Student: The target is dihydrofolate reductase: MRKVLFAMNTSIDGCYDHTFAAPDAELMYYFTDLMKETGVIVYGRKTYELMVPFWPDLAKSKDGSPEDVAFAEAMTPIPKIVLSRTLATADARIVREDPEGLIRELKQQPGQTIALSSTTLLPQMLNAGLIDELRLVVHPVLIGDGQHLFNQLEVKTNFDLAGTRQFKSGVIALHYQKK
The starting nanobody is: QVQLQESGGGLVQPGSSLRLSCAASGFTFKSDFMHWVRQAPGKGPEWVSIISLSGNWKNYATSVKGRFSISRDNPSKTLYLQMNSLRPEDSAVYYCARSSAFFIPFSNPEGAFEYRGQGTQVTVSS

Predicted structure:
Amino acid sequence: MRKVLFAMNTSIDGCYDHTFAAPDAELMYYFTDLMKETGVIVYGRKTYELMVPFWPDLAKSKDGSPEDVAFAEAMTPIPKIVLSRTLATADARIVREDPEGLIRELKQQPGQTIALSSTTLLPQMLNAGLIDELRLVVHPVLIGDGQHLFNQLEVKTNFDLAGTRQFKSGVIALHYQKK
Amino acid sequence: QVQLQESGGGLVQPGSSLRLSCAASGFTFKSDFMHWVRQAPGKGPEWVSIISLSGNWKNYATSVKGRFSISRDNPSKTLYLQMNSLRPEDSAVYYCARSSAFFIPFSNPEGAFEYRGQGTQVTVSS
């Protein structure tokens, strides 16, 4: 059964809506390795419209740093699904209804990890028990009054620590697996 | 240390044009995608435009497509935003940013303020 992963860069205090320092090569290669284990990426509309055109175009042009190009090349061939009722067109499969049904369907198929790339859908998927793994990349900054990832969690969910990685920048990557 | 300095804003009437500039230093400007982001009072940040390293690929938010044009001059390390047919809805503080500040994988793209400068105010009113 395929695993569902949610990954996000956050502050120490769990905020996701603020800028962080530019990624170094260690961080970009960490995400590149993660993409190499990913079989499908599920986006919300906002993330798709802002981020997805950027990376495939970089892979074509190679008009970036080696580590940025490596990430772009790793993520570009991965099948993409966009959850949106309103998006007219995409270079991806558009699914307009039943995001939980979609995730349950994908989990029953063979393949590599399902990456959920939507903070909007995260509470719904967590509360439905559909998130199997968390990768939280914690930057060494406190924000305070930002938007917090887990404010709408209704169900306590326990995880086991699967791994950690400390970067020279002070960034810590945390990998948790659902019990 | 990365520094970004925006200029060229002002108070203008609807239908007017403005050209914003962003002077960059402290990084290899030609090696980064560059962006414009804006923030109106009481609202969250809104991504406006992106330009590739060479300037050959560009994209825009739907709200400004056809009216705004992004460009860059790599020798002078300067980013530009040509804003035509300005509307009251375009009133905001405009910031430039480098791509590595915006497009860290698995990040909220709206949270890209860390590497922007002080911004330049654009006010469109009759």
Every structure and outcome here is a computed prediction, not a laboratory measurement.

Numbering each chain sequentially, what does the binder substitution Y115M do?

Tutor: Predicted binding is essentially unchanged. Neither tyrosine nor methionine at this CDR3 position keeps a steady hold on the target, although binder N59 now rests against target P53. The starting design remains the current lead.

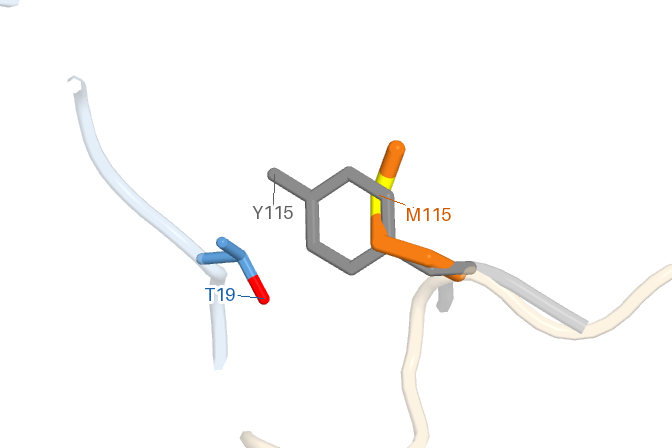
Y115M is shown with target T19, with the old side chain gray, the new one orange and target residues blue. Dashes in these pictures mark polar contacts in a single prediction; the discussion ignores those that don't recur across predictions.

Student: And its neighbour, with E114A?

Tutor: That is expected to be neutral, so it is left out. Glutamate lies against target T19, with a backbone hydrogen bond, while alanine only grazes that loop. Binder W57 also loses its hydrogen bond to target D57, suggesting these contacts are dispensable here.

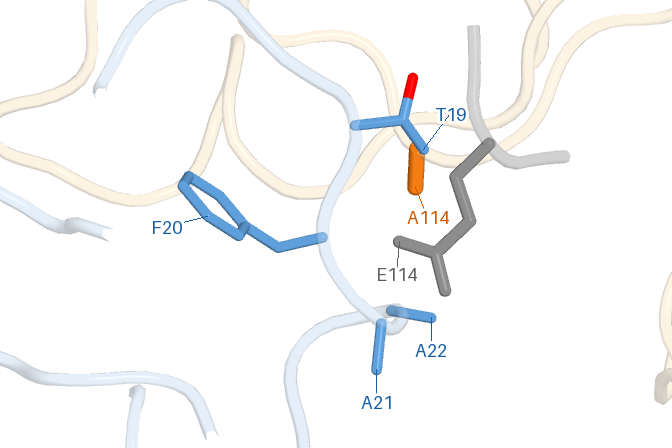
E114A appears with target T19, F20, A21 and A22.

Student: What about S31N/S99I/Y115V?

Tutor: It is about as good a predicted binder as the current lead, which stays. Positions 31 in CDR1 and 115 in CDR3 have no lasting contact before or after. S99 brushes target F54, and isoleucine finds no steady partner.

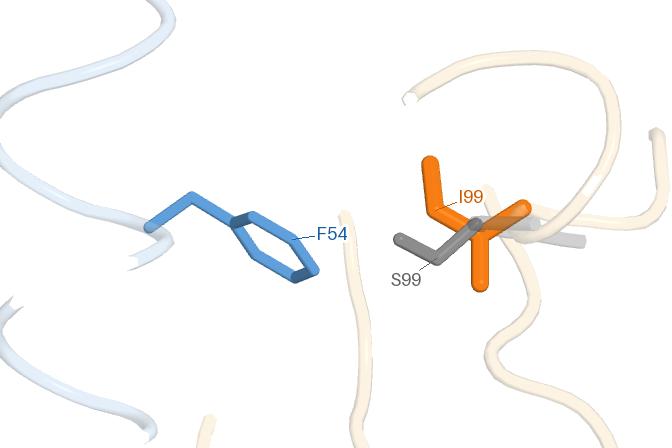
S99I is drawn with target F54.

Student: How does P105M in CDR3 fare?

Tutor: Predicted binding holds level, and proline stays. It makes a backbone hydrogen bond to target N9 and nestles among M28, F31, W55 and F71. Methionine, in a shifted pose, reaches target M35, I41, Y43, M51, F71 and M75. One hydrophobic fit seems to be traded for another.

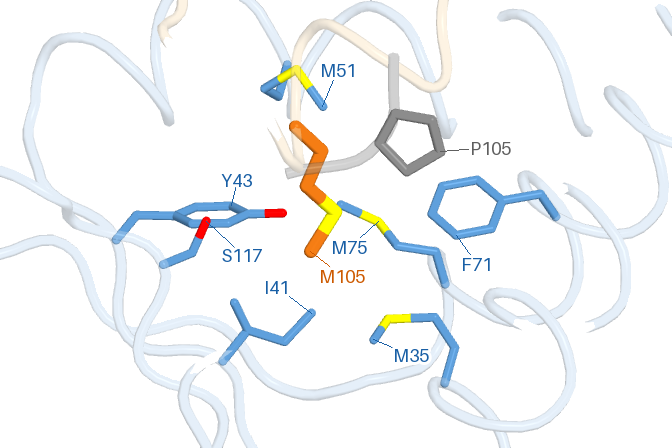
P105M is shown among target M35, I41, Y43, M51, F71 and M75.

Student: What does S54T do in CDR2?

Tutor: It is expected to make little difference and is not kept. Threonine retains a hydroxyl and serine's hydrogen bonds to target D63, and its added packing there brings no evident benefit.

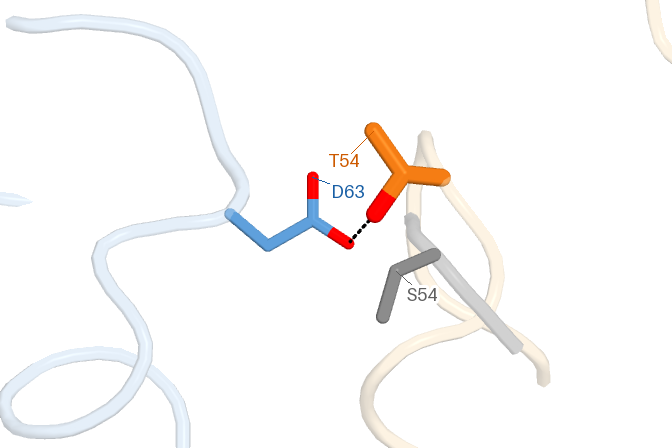
S54T appears with target D63.

Student: And L53N next door?

Tutor: Again predicted binding is similar, so the current lead stands. Leucine sits against target G64, whereas asparagine only skims D63. Elsewhere, binder I104 picks up target L27.

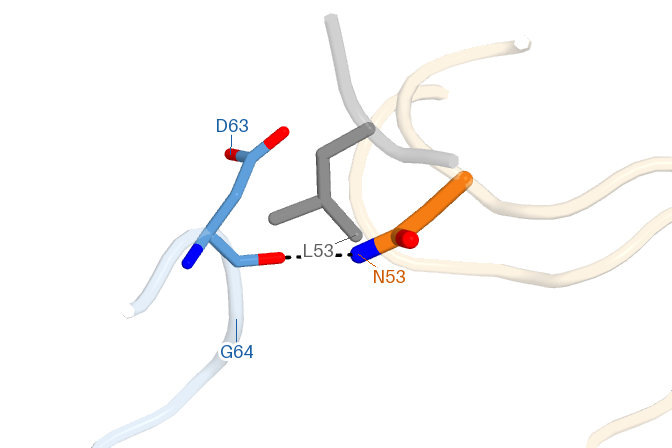
L53N is drawn with target D63 and G64.

Student: What happens with N59H?

Tutor: It is expected neither to help nor to hurt. The histidine ring turns this CDR2 position's glancing touch on target P53 into fuller packing, but asparagine stays.

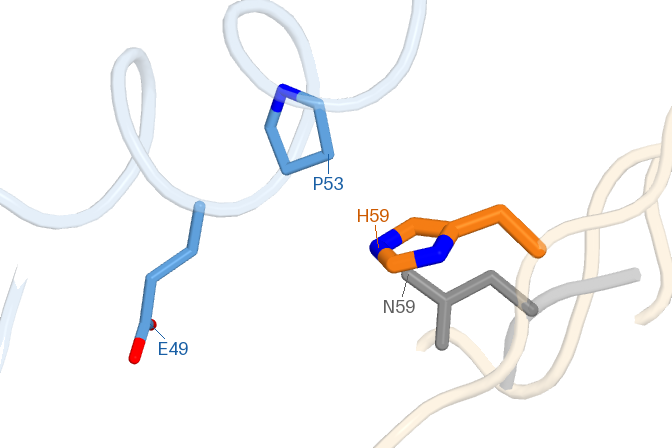
N59H is shown with target E49 and P53.

Student: What about S99D in CDR3?

Tutor: This design is predicted to bind far more tightly and becomes the current lead. Where serine hardly reaches target F54, aspartate hydrogen-bonds to target H18. Binder A101 also settles against H18, while framework W47 and T62 engage target E49. Since isoleucine here brings no gain in its combined step, the carboxylate's ability to accept a hydrogen bond probably matters.

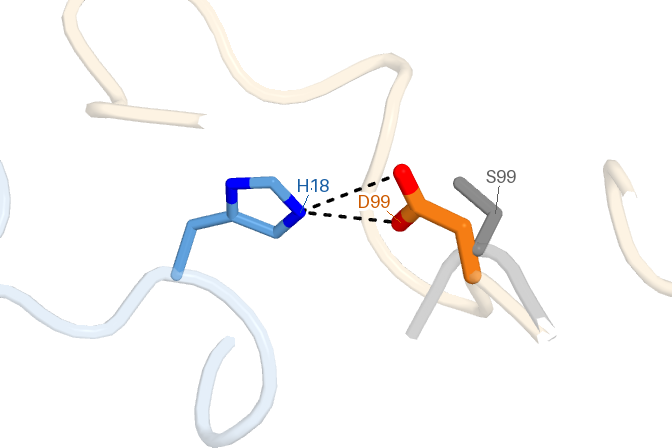
S99D appears with target H18.

Student: From there, what does F33Y do?

Tutor: It gives a poorer predicted binder and is dropped. Either ring at this CDR1 position lies against target F54, but binder A101 loses target H18. The contacts do not show why an added hydroxyl has that effect.

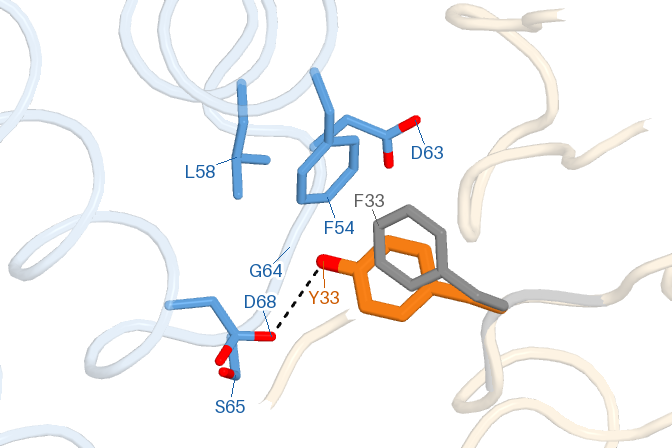
F33Y is drawn with target F54, L58, D63 and D68.

Student: How about S100L/F102R/F106Y, all in CDR3?

Tutor: Together they are expected to hurt badly, and none is kept. In the current lead, S100 grazes target P23, F102 covers target L50 and F54, and F106 fits among target A7, F31, L34 and M35. The variant cannot be placed reliably. Adding charge and a hydroxyl at greasy surfaces may be responsible, but no substitution can be singled out.

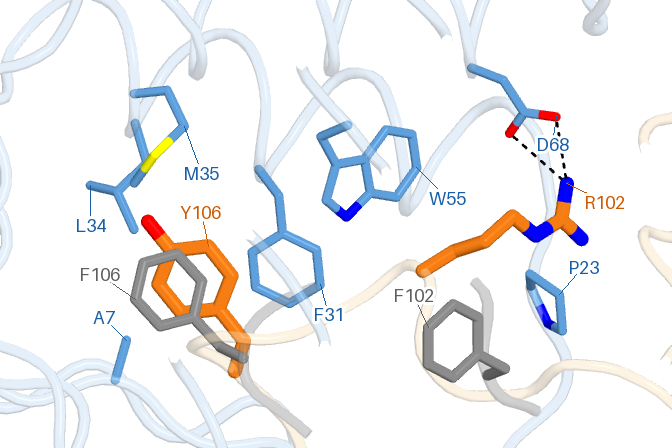
F106Y and F102R are shown with target residues including A7, F31, L34 and M35.

Student: And P105I?

Tutor: It is predicted to bind much more weakly, so proline stays. Isoleucine retains target F71 but swaps M28 and F31 for M35 and M51, and the backbone hydrogen bond moves from target N9 to S117. Binder W47 and T62 also release target E49. Flexible methionine is tolerated in the starting design, so branching near the backbone may be the trouble, though the backgrounds differ.

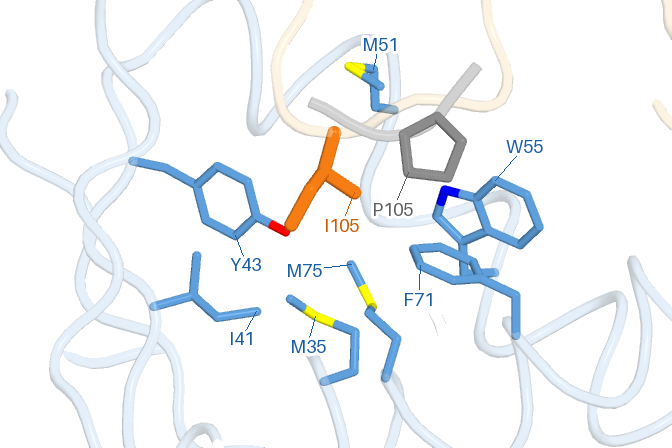
P105I appears among target M35, M51, W55 and F71.

Student: What comes of F103N/F106R/N108L?

Tutor: A far poorer predicted binder, which is set aside. In the current lead, F103 contacts target F54 and W55, F106 fills its hydrophobic site, and N108 meets target Y16 and H18. No trustworthy pose emerges afterwards. Losing the aromatic rings is a plausible cause, but N108L could contribute.

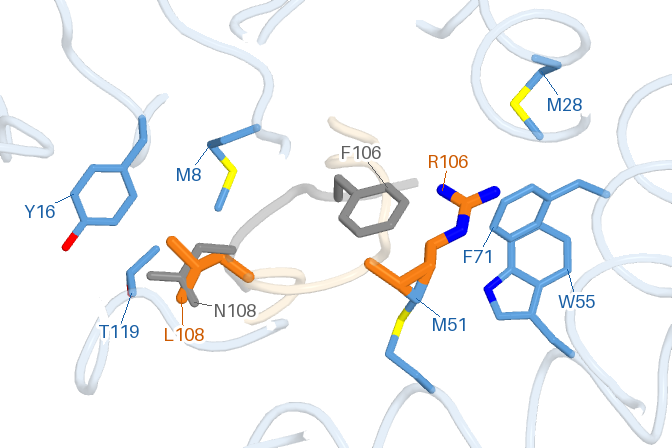
F106R and N108L are drawn with target residues including M8, Y16, M28 and W55.

Student: What about A101V/P109S/E110K?

Tutor: Expect this step to hurt severely too, leaving the current lead in place. The original CDR3 residues touch target H18, L50 and K46 respectively, while the variant's placement is uncertain. Lysine might repel K46, and losing proline might loosen the loop, but the effects cannot be separated.

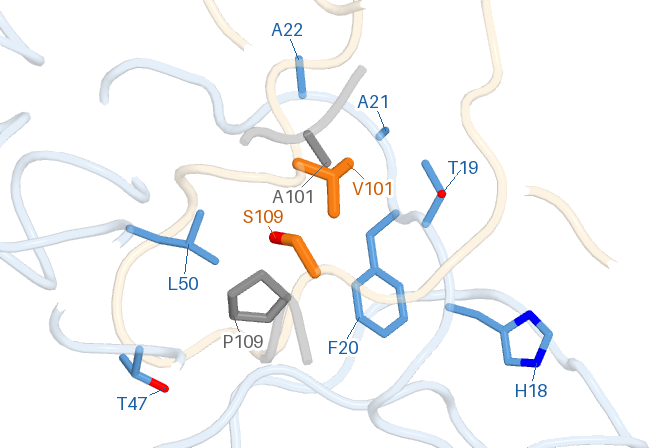
A101V and P109S are shown with target H18 through A22, T47 and L50.

Student: What does D99T do?

Tutor: The nanobody is predicted to bind far more weakly, so aspartate stays. Threonine loses the hydrogen bond to target H18 and merely brushes F54. The pose shifts, gaining contacts with target L58, D63 and G64 but giving up contacts with E49. That suggests a small polar side chain alone cannot replace the carboxylate.

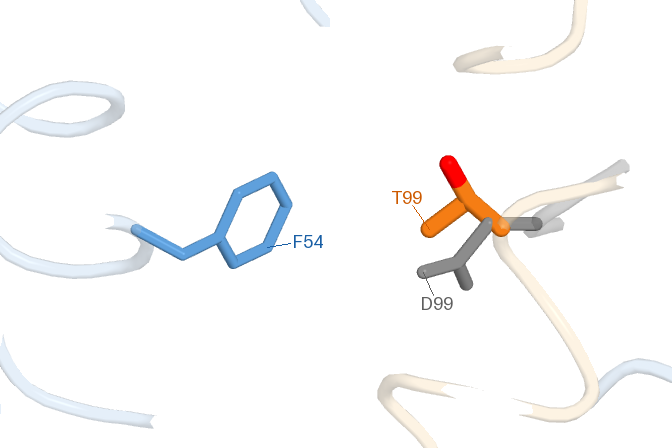
D99T appears with target F54.

Student: And G111A in CDR3?

Tutor: It is expected to help and joins S99D in the current lead. Glycine has no steady contact at this point, whereas alanine rests on target D17. Binder A101 gains target A21 and binder F113 gains target L50, though binder F103 leaves target F54. The methyl group may both add packing and steady the loop.

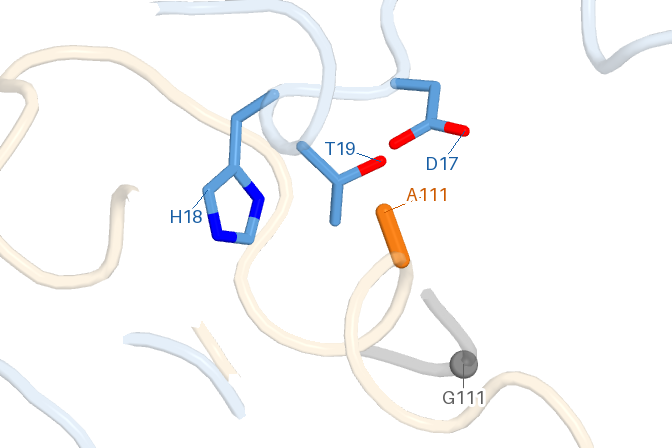
G111A is drawn with target D17, H18 and T19.

Student: How does W57S/F102M/P109I fare?

Tutor: It is a better predicted binder, and all three substitutions carry forward. In CDR2, W57 lies across target P53, F54 and D57, hydrogen-bonding to the last. Serine touches target F54 and L58 and hydrogen-bonds to D57, including its backbone, and to S61. In CDR3, position 102 moves from target L50, M51 and F54 to P23, M28 and F31, a nonpolar patch suited to methionine. Position 109 keeps target L50 but loses M51.

The pose also shifts: binder F33 gains target W55, L58 and G64, while binder W47 loses target E49. The credit belongs to the combination.

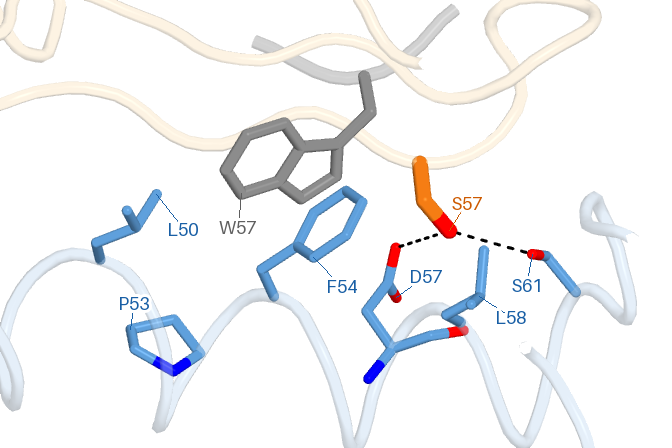
W57S is shown with target P53, F54, D57, L58 and S61.

Student: What about I50S/F103D/F106H?

Tutor: That variant is predicted to bind much more weakly and is discarded. In the current lead, CDR2's I50 presses on target L50 and F54, F103 on target L50, M51 and W55, and F106 on target A7, F31, L34 and M35. The polar replacements yield no dependable pose, probably because they suit these oily surfaces poorly.

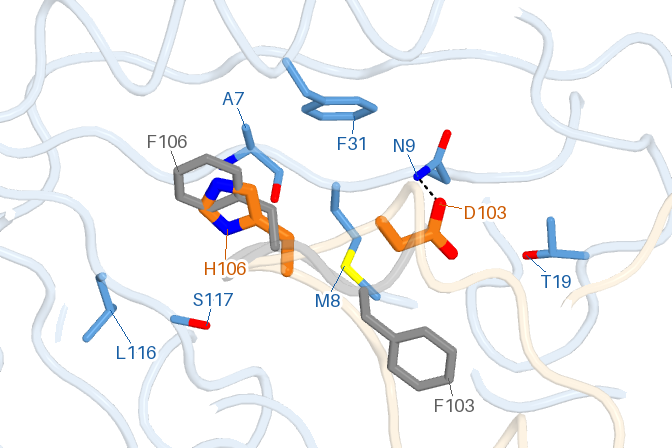
F106H and F103D appear with target residues including A7, N9, T19 and F31.

Student: Which design comes out best overall?

Tutor: The one carrying W57S/S99D/F102M/P109I/G111A, which is predicted to bind far more tightly than the start and has a confidently modelled interface.
Its sequence is: QVQLQESGGGLVQPGSSLRLSCAASGFTFKSDFMHWVRQAPGKGPEWVSIISLSGNSKNYATSVKGRFSISRDNPSKTLYLQMNSLRPEDSAVYYCARDSAMFIPFSNIEAAFEYRGQGTQVTVSS

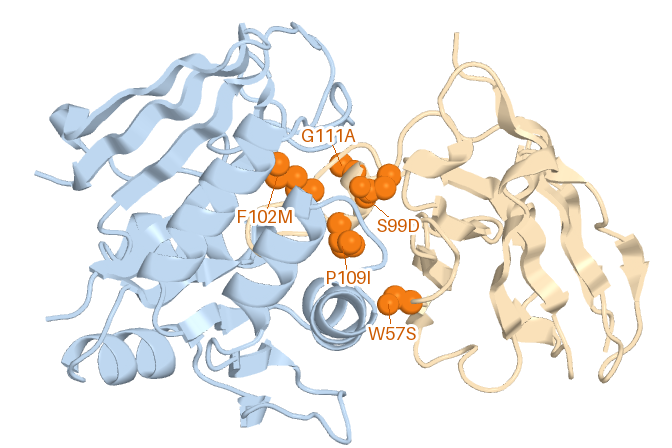
The whole complex shows the target in pale blue, the binder in pale orange and the changed side chains as orange spheres.

Student: So what does this target want from a binder?

Tutor: The predictions favor a hydrophobic CDR3 core, with binder M102, F103, I104 and F106 against the target surface around F31, M35, M51 and W55. Binder F33 and I50 cover target F54.

Around that core, they favor small or polar side chains: binder S52, S54 and S57 hydrogen-bonding to target D63, D57 and S61, binder E110 pairing with target K46, and alanine at 111 beside target D17. Aspartate at 99 gives the largest predicted gain, although its bond to target H18 is absent from the final pose, leaving its role there uncertain.

They argue against threonine at 99, isoleucine at 105 and tyrosine at 33, and against making the core polar or reversing the charge at 110, though those last two warnings rest on combined substitutions.